# Mutating an antibody Fv against a bacterial DUF3791 protein

The target is a small bacterial protein containing DUF3791, a domain of unknown function. Its binding site is largely helical, with adjoining loops, and mixes aromatic rings with acidic side chains.

Target sequence: MSKEGNFLVYCIEKYKSAKHLTGKQVSELFSQYNVWDYIYSCFEALHTTGDNYIVEDIDLYIEARQQQTIA

Starting Fv: VH: QVQLQESGPGLVKPSETLSLTCTVSGGSISSSGYIWTWIRQSPGKGLEWIGHIIPGLPTIYNPSLKSRLTISIDTSKTQFSLKLSSVTAADTAIYYCVRDLGSRGFDIWGQGTMVTVSS VL: DIQMTQSPSSLSASVGDRVTITCQASQDIYKVLNWYQQKPGKAPKLLIYDASSLQTGVPSRFSGSGSGTDFTFTISSLQPEDIATYFCQHGLILRVAFGGGTKVEIK

A model of the two together, with the target as the first chain:
Amino acid sequence: MSKEGNFLVYCIEKYKSAKHLTGKQVSELFSQYNVWDYIYSCFEALHTTGDNYIVEDIDLYIEARQQQTIA
Amino acid sequence: QVQLQESGPGLVKPSETLSLTCTVSGGSISSSGYIWTWIRQSPGKGLEWIGHIIPGLPTIYNPSLKSRLTISIDTSKTQFSLKLSSVTAADTAIYYCVRDLGSRGFDIWGQGTMVTVSS
Amino acid sequence: DIQMTQSPSSLSASVGDRVTITCQASQDIYKVLNWYQQKPGKAPKLLIYDASSLQTGVPSRFSGSGSGTDFTFTISSLQPEDIATYFCQHGLILRVAFGGGTKVEIK
């Protein structure tokens, strides 16, 4: 598995733990809001940070996508 | 070799739409790893991030501006653009287009263009 | 939102002096902190990225250090051409914040 793939798995687990969600719930949420592509494209920037920063960044991205009916 | 240049009207009337274009020369705008960004600078607020476009992903805007803001990209013309509607005097600033490398910072800036909102 | 608090807002120093500027982030930003120089009438120019990495072509008298929330920018021996405003900036994709700037002048 690639570094990017390993990081995606890491992000799922941290987000799952932080939000008290199941892996299925996280997978569905990430698919709904294109979070997989976001994390993959932004691997170089995000993987140098820590758990809390990553979880907050994913939250901000999902929030932006939920509100982006105007963009 | 890559250069960015802002263009557009320097004077905009209140309530109208500010429209700027950034032309990218000496390179491709569609290459992965680059983020194309608008930043403005005013005496009252200093440097302020407006928003950016990552090719292949939805556009992301500064929350304080998002209701009035559109950023778009035209890869065939190697340009990206900014439209800010319903402008007021608070939108008077120097507007920069920049190339963003993420953790490596904003490495290429346009010269900046002054936009004045006045009757 | 992440806030960057930069100090001092201005300073005057003599040629050859060591100049130190600081930035504080409102939360842990690891080493994701950049420093820019802006000369009057010009766009900002990137000097230092990732807290301490010197951008290509930047003189070695410029340096940066820090991690977490506290960051320092240093000019080891101030030169006349270093008259400018200096900015710190945190920026990962969705969270971009600039410090208020430090104007550096020669006495």

Residues are numbered sequentially along each chain, not by an antibody scheme. All structures and effects on binding come from computation, not experiment. Each step mutates the parent, meaning the best design so far, and only improvements are carried forward.

## Step 1: Heavy-chain threonine 59 to asparagine and tyrosine 61 to valine; light-chain leucine 94 to glutamate

This variant is predicted to underperform the parent. In CDR-H2, Thr59 originally makes a backbone hydrogen bond to target Gln68, which heavy-chain Tyr61 grazes. In CDR-L3, Leu94 rests on target Leu60 and Tyr61. A charge may suit that hydrophobic patch poorly, but the variant has no reliable pose to inspect.

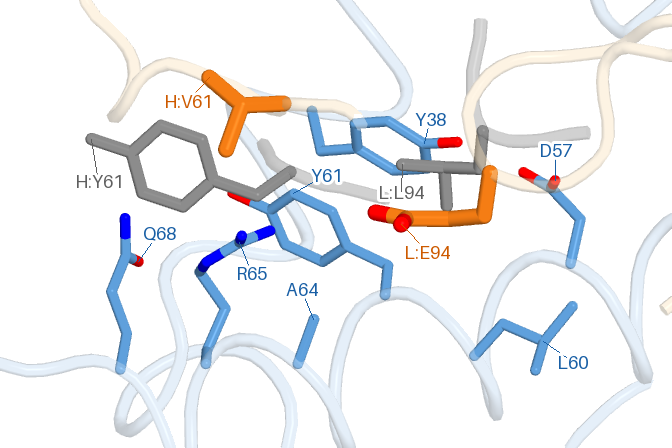
Light-chain leucine 94 to glutamate and heavy-chain tyrosine 61 to valine near target Leu60, Tyr61 and Gln68, with old side chains gray, new ones orange and target residues blue. These views use one predicted model apiece and draw its polar contacts as dashes; the description keeps to bonds found in a majority of the models.

## Step 2: Heavy-chain proline 58 to arginine; light-chain glutamine 27 to methionine and leucine 94 to valine

Predicted engagement of the target wanes. In the parent, Pro58 lies against target Arg65, while Gln27 in CDR-L1 only brushes target Tyr53 and Glu56. Arg58 might repel Arg65, and the shorter Val94 might underfill its patch, but the variant's placement is too uncertain to tell.

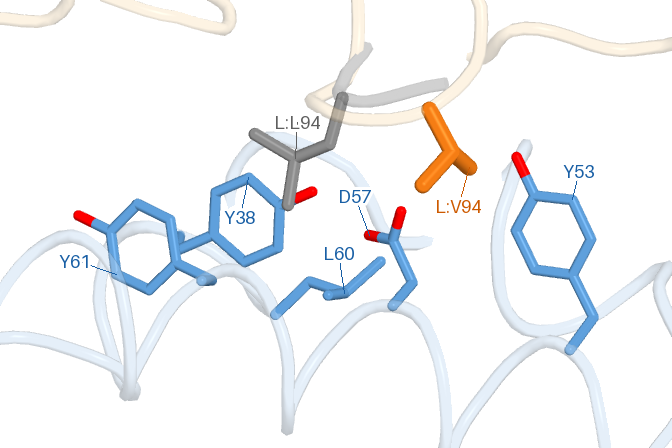
Light-chain leucine 94 to valine beside target Leu60 and Tyr61.

## Step 3: Heavy-chain leucine 57 to valine; light-chain isoleucine 93 to aspartate and arginine 95 to tryptophan

This variant is expected to bind far more weakly than the parent. No dependable pose emerges. The parent's Leu57 contacts target Asp37 and Tyr38, Ile93 covers target Tyr38, Cys42 and Ala45, and Arg95 forms salt bridges with target Glu56 and Asp57. Removing a positive charge while adding a negative one plausibly hurts on this acidic face.

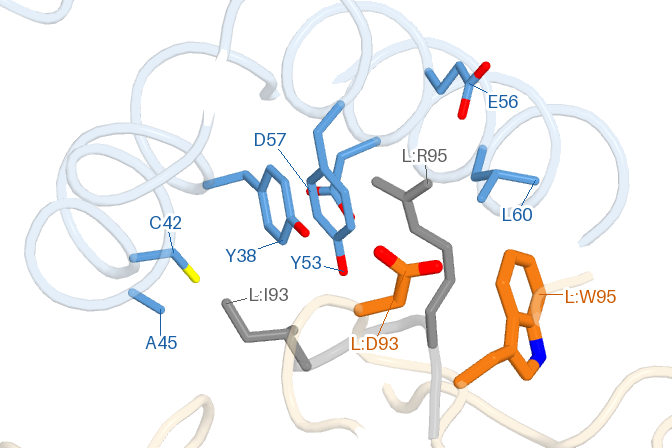
Light-chain arginine 95 to tryptophan and isoleucine 93 to aspartate, overlaid on the parent's pose near target Cys42, Glu56 and Asp57.

## Step 4: Heavy-chain glycine 102 to isoleucine; light-chain valine 32 to lysine and leucine 92 to asparagine

This combination is predicted to outperform the parent, and replaces it. In CDR-H3, Ile102 reaches target Cys42, where glycine has no stable contact. Val32 only skims the target, whereas Lys32 lies along target Ala45 and Thr49 and hydrogen-bonds to the Ala45 backbone.

Asn92 gives up leucine's contact with Ala45, keeps that with target Tyr53, and hydrogen-bonds to Tyr53 and Asp57. An amide can both donate and accept hydrogen bonds, which suits these partners. Any of the three mutations could contribute.

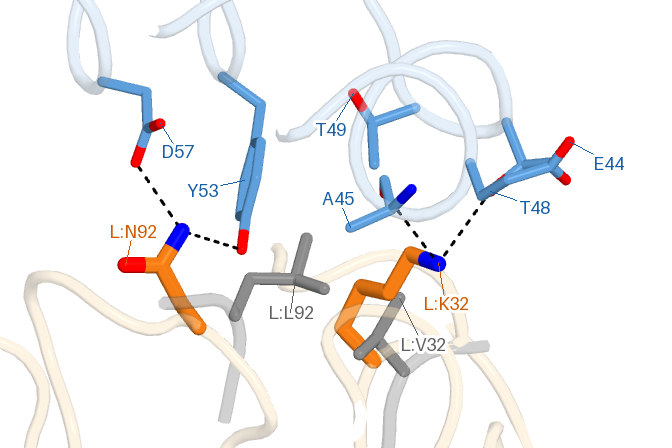
Light-chain leucine 92 to asparagine and valine 32 to lysine near target Ala45, Thr49, Tyr53 and Asp57.

## Step 5: Light-chain histidine 90 to tyrosine

Computed engagement falls sharply with Tyr90. His90, in CDR-L3, both presses against target Tyr53 and hydrogen-bonds to it, while the variant finds no convincing pose. The longer tyrosine probably cannot reproduce that geometry, although it too is aromatic and polar.

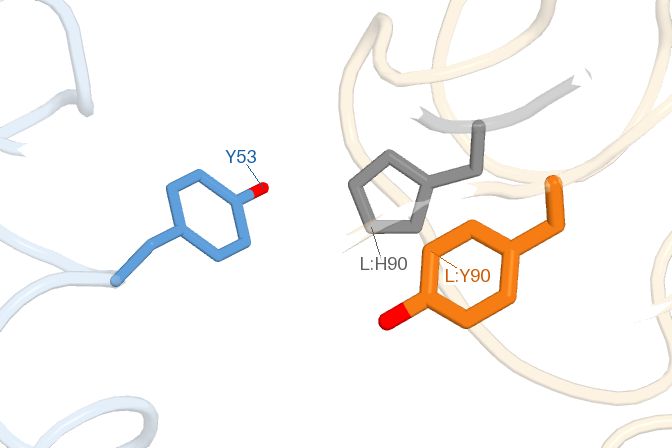
Light-chain histidine 90 to tyrosine beside target Tyr53.

## Step 6: Heavy-chain proline 58 to valine and isoleucine 60 to valine; light-chain lysine 32 to glutamate

Weaker binding than the parent's is expected. The pose shifts: Val58 adds target Tyr61 and Ala64 to proline's Arg65 contact, and position 60 stays marginal. Glu32 loses lysine's contacts and sits near target Asp57, making charge repulsion a likely contributor.

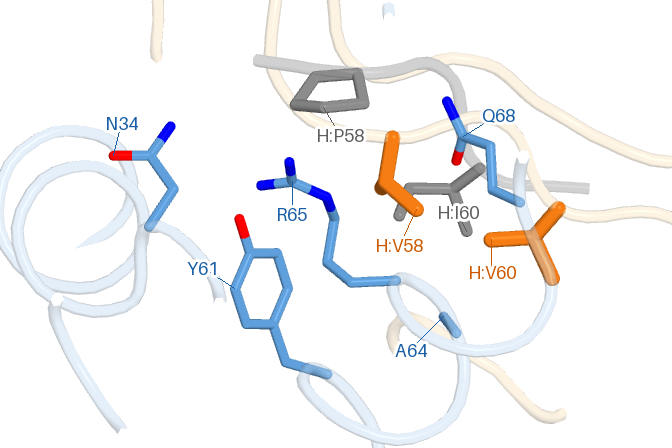
Heavy-chain proline 58 to valine and isoleucine 60 to valine near target Tyr61, Ala64 and Arg65.

## Step 7: Heavy-chain leucine 57 to asparagine; light-chain asparagine 92 to valine and arginine 95 to tryptophan

The variant is predicted to fall far short of the parent. It has no trustworthy pose. Valine cannot supply Asn92's side-chain hydrogen bonds, tryptophan cannot form Arg95's salt bridges, and Asn57 offers target Tyr38 less hydrophobic surface. These possible costs cannot be separated.

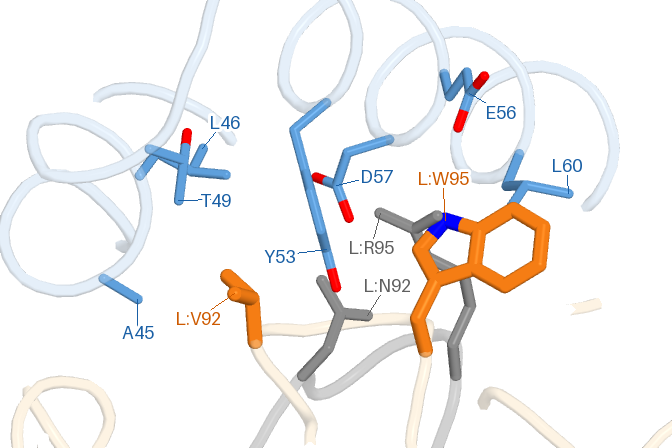
Light-chain arginine 95 to tryptophan and asparagine 92 to valine near target Tyr53, Glu56 and Asp57.

## Step 8: Heavy-chain isoleucine 102 to glycine; light-chain lysine 32 to leucine and asparagine 92 to leucine

Modelled engagement drops steeply. Gly102 lets go of target Cys42. Both leucines nestle against target Ala45 and Tyr53, but the hydrogen bonds from Lys32 and Asn92 disappear. Hydrophobic contact alone seems a poor substitute here, though the loss of Ile102 may also matter.

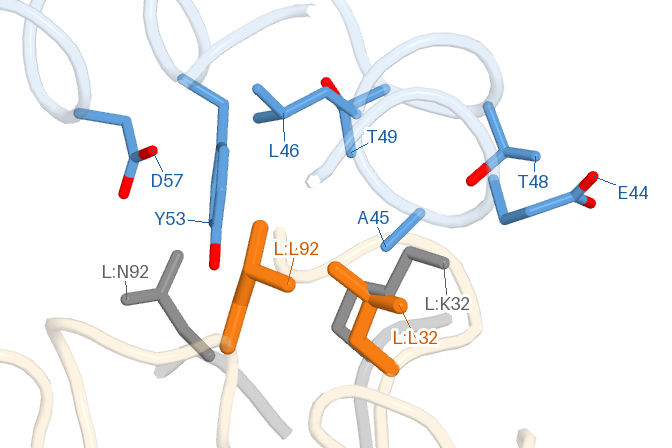
Light-chain lysine 32 to leucine and asparagine 92 to leucine near target Ala45, Tyr53 and Asp57.

## Step 9: Heavy-chain isoleucine 102 to phenylalanine and serine 103 to tyrosine; light-chain leucine 94 to tyrosine

This variant is predicted to bind more weakly than the parent. Phe102 extends from target Cys42 to Tyr38 and Ser41. Tyr103 trades serine's contact with target Glu44 for Ala45 and a hydrogen bond to Tyr38. Tyr94 keeps target Leu60 but leaves Tyr38, Asp57 and Tyr61 for Glu63 and Ala64.

Meanwhile, light-chain Asn92 loses its hydrogen bond to target Tyr53. The bulky rings may gain contacts at the expense of better ones.

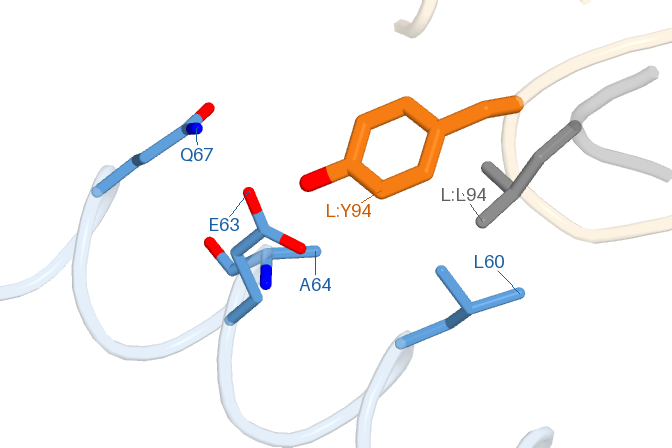
Light-chain leucine 94 to tyrosine near target Leu60, Glu63 and Ala64, with the parent overlaid on the variant's pose.

## Step 10: Heavy-chain proline 58 to alanine, threonine 59 to lysine and serine 103 to glycine

This design is predicted to surpass the parent and takes its place. Ala58 only grazes target Arg65, Gly103 gives up target Glu44, and Lys59 keeps the backbone hydrogen bond to target Gln68. Heavy-chain Ile102 additionally reaches target Ser41. These contacts do not readily explain the gain; looser loops or added positive charge might help.

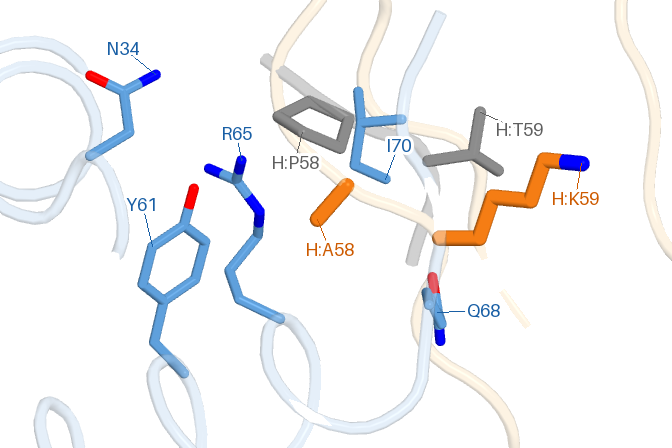
Heavy-chain proline 58 to alanine and threonine 59 to lysine near target Arg65 and Gln68.

## Step 11: Heavy-chain glycine 103 to aspartate; light-chain tyrosine 30 to arginine and isoleucine 93 to glutamate

Predicted engagement weakens greatly. The variant cannot be placed reliably. In the parent, Tyr30 in CDR-L1 covers target Thr49, Gly50 and Tyr53, while Gly103 and Ile93 make only glancing contacts. Losing the ring could hurt, as could adding two carboxylates near an acidic target.

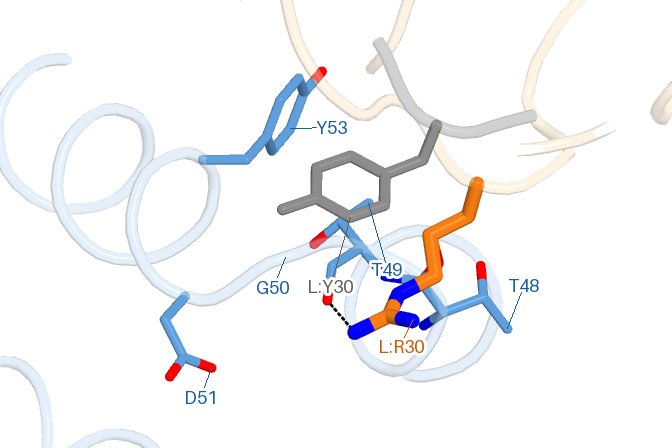
Light-chain tyrosine 30 to arginine beside target Thr49, Gly50 and Tyr53.

## Step 12: Light-chain tyrosine 30 to phenylalanine

The Phe30 variant is expected to bind on a par with the parent, so Tyr30 stays. Phenylalanine covers the same target residues, Thr49, Gly50 and Tyr53, suggesting that the hydroxyl is dispensable when the ring remains.

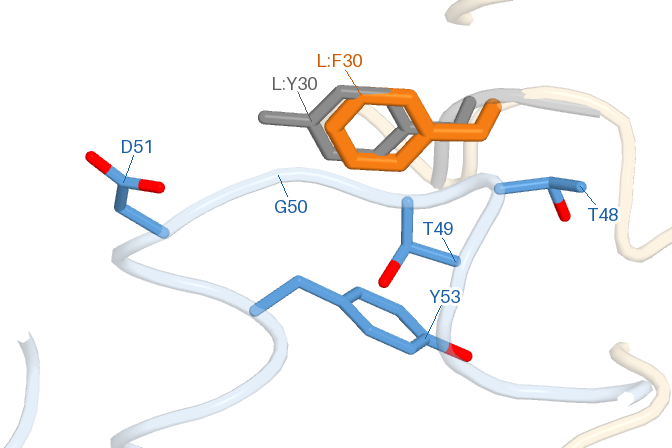
Light-chain tyrosine 30 to phenylalanine beside target Thr49, Gly50 and Tyr53.

## Step 13: Light-chain arginine 95 to phenylalanine

Phe95 is predicted to perform far below the parent. Arg95 pairs with target Glu56 and Asp57, hydrogen-bonds to the Tyr53 backbone, and lies against Tyr53 and Leu60. Phenylalanine holds none of these, and light-chain Lys32 and His90 also lose packing. This single mutation suggests that arginine's reach and charge help seat the light chain.

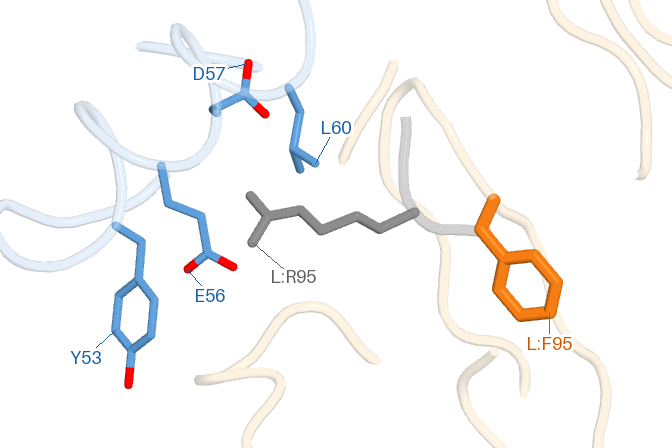
Light-chain arginine 95 to phenylalanine near target Tyr53, Glu56, Asp57 and Leu60.

## Step 14: Heavy-chain glycine 56 to tyrosine

Computed engagement is essentially unchanged, and Gly56 is kept. This CDR-H2 glycine just brushes target Asn34, Ile70 and Ala71, and tyrosine finds no lasting contact. The position appears peripheral.

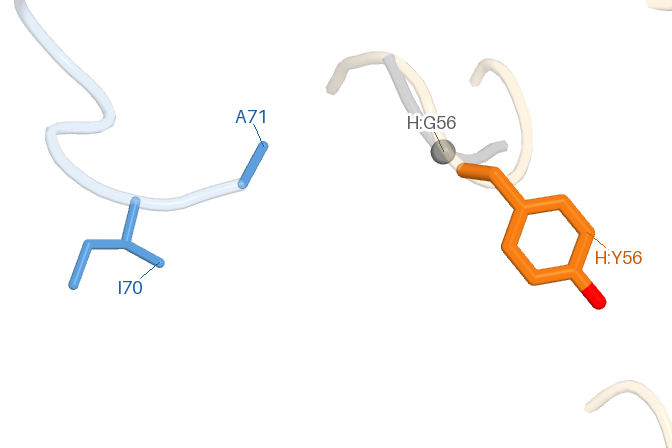
Heavy-chain glycine 56 to tyrosine near target Ile70 and Ala71.

## Step 15: Heavy-chain leucine 57 to arginine; light-chain aspartate 28 to tyrosine and lysine 32 to methionine

Much weaker binding is expected of this variant. Its pose is unresolved. Leu57 contacts target Asp37 in the parent, so arginine looks reasonable, and Asp28 merely skims target Tyr53. Methionine, however, lacks Lys32's amino group, the likely donor to the target Ala45 backbone.

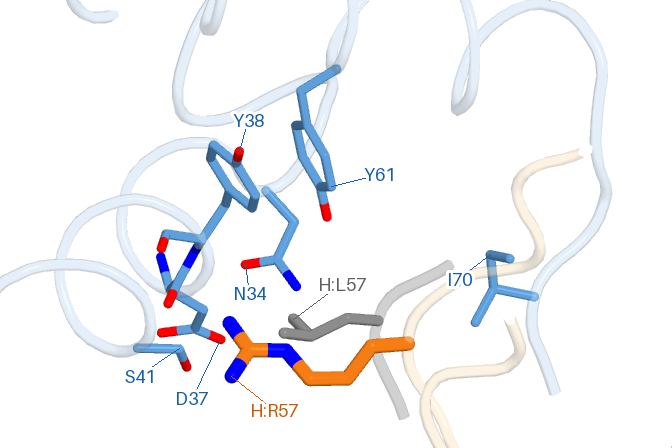
Heavy-chain leucine 57 to arginine, overlaid on the parent's pose near target Asp37 and Tyr38.

## Step 16: Heavy-chain glycine 56 to proline; light-chain tyrosine 30 to phenylalanine and lysine 32 to tyrosine

The variant is predicted to trail the parent badly, and yields no credible pose. Phe30 is tolerated alone, so suspicion falls on the others. Proline may distort CDR-H2, and tyrosine may not fit lysine's place against target Ala45 and Thr49.

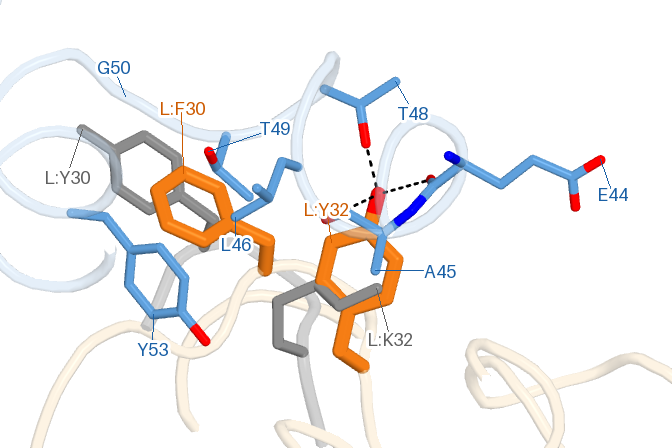
Light-chain lysine 32 to tyrosine and tyrosine 30 to phenylalanine near target Ala45, Thr49 and Tyr53.

## Step 17: Heavy-chain alanine 58 to valine

Modelled engagement holds steady with Val58, so alanine remains. Valine turns glancing contacts into packing against target Tyr61, Ala64 and Arg65, yet brings no net benefit. Its tolerance here suggests that step 6's loss comes from the accompanying mutations.

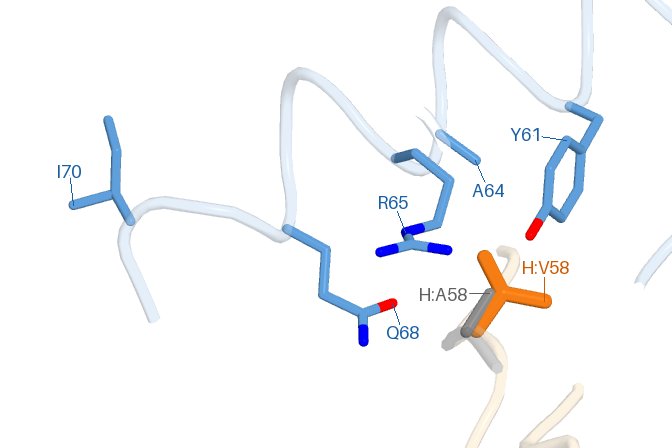
Heavy-chain alanine 58 to valine near target Tyr61, Ala64 and Arg65.

## Step 18: Light-chain leucine 94 to methionine

The Met94 variant is predicted to bind more strongly than the parent, and is carried forward. Like leucine, methionine contacts target Tyr38, Asp57, Leu60 and Tyr61. Heavy-chain Ile54 now reaches Tyr38 and light-chain Ile93 settles on target Cys42, although light-chain Arg95 loses its Asp57 salt bridge and Tyr53 packing. The flexible, unbranched side chain may let its neighbours fit better.

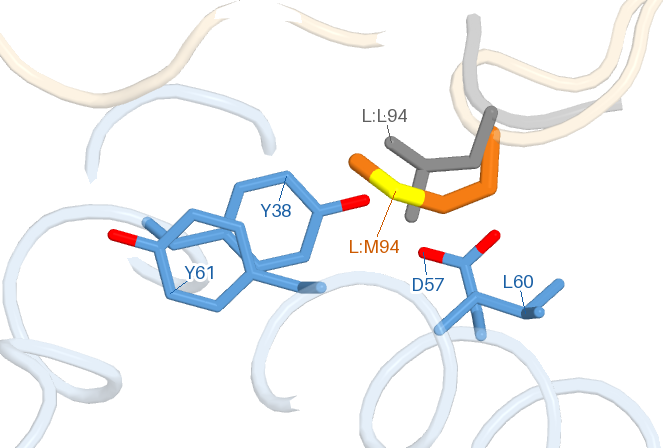
Light-chain leucine 94 to methionine among target Tyr38, Asp57, Leu60 and Tyr61.

## The resulting design

The best design combines the mutations from steps 4, 10 and 18. It has a confidently modelled interface and is predicted to bind far better than the starting Fv.

Final Fv: VH: QVQLQESGPGLVKPSETLSLTCTVSGGSISSSGYIWTWIRQSPGKGLEWIGHIIPGLAKIYNPSLKSRLTISIDTSKTQFSLKLSSVTAADTAIYYCVRDLIGRGFDIWGQGTMVTVSS VL: DIQMTQSPSSLSASVGDRVTITCQASQDIYKKLNWYQQKPGKAPKLLIYDASSLQTGVPSRFSGSGSGTDFTFTISSLQPEDIATYFCQHGNIMRVAFGGGTKVEIK

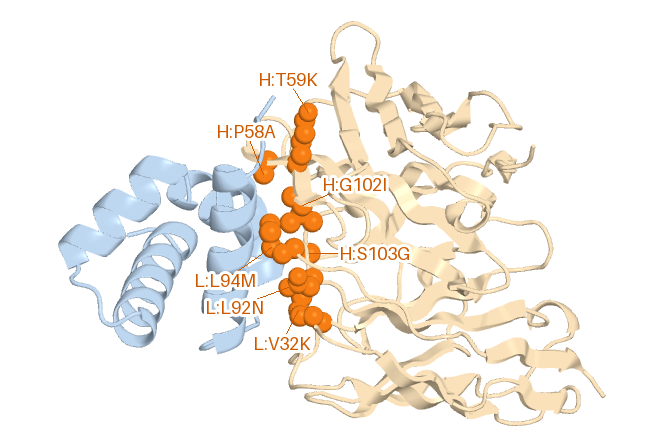
The final complex, with the target pale blue, the binder pale orange and side chains that differ from the start as orange spheres.

## What this target wants from a binder

The predictions favor a light chain that surrounds target Tyr53, with an aromatic ring at position 30, histidine at 90 and a hydrogen-bonding asparagine at 92. They also favor Lys32 against target Ala45, hydrophobic Ile93 by target Cys42, and flexible Met94 between target Tyr38, Leu60 and Tyr61. Arg95 is worth keeping, although its only clear contact in the final model is target Leu60.

On the heavy chain, Ile102 covers target Cys42, Ile54 and Leu57 meet target Tyr38 and Asp37, and framework Lys66 hydrogen-bonds to target Gln67. Position 58 accepts alanine or valine.

The predictions disfavor tyrosine at light-chain 90 and aromatic replacements at light-chain 95. Less certainly, because these changes come in groups, they argue against new acidic residues at the interface, replacing light-chain Lys32 or heavy-chain Leu57, and adding bulk merely to gain contacts.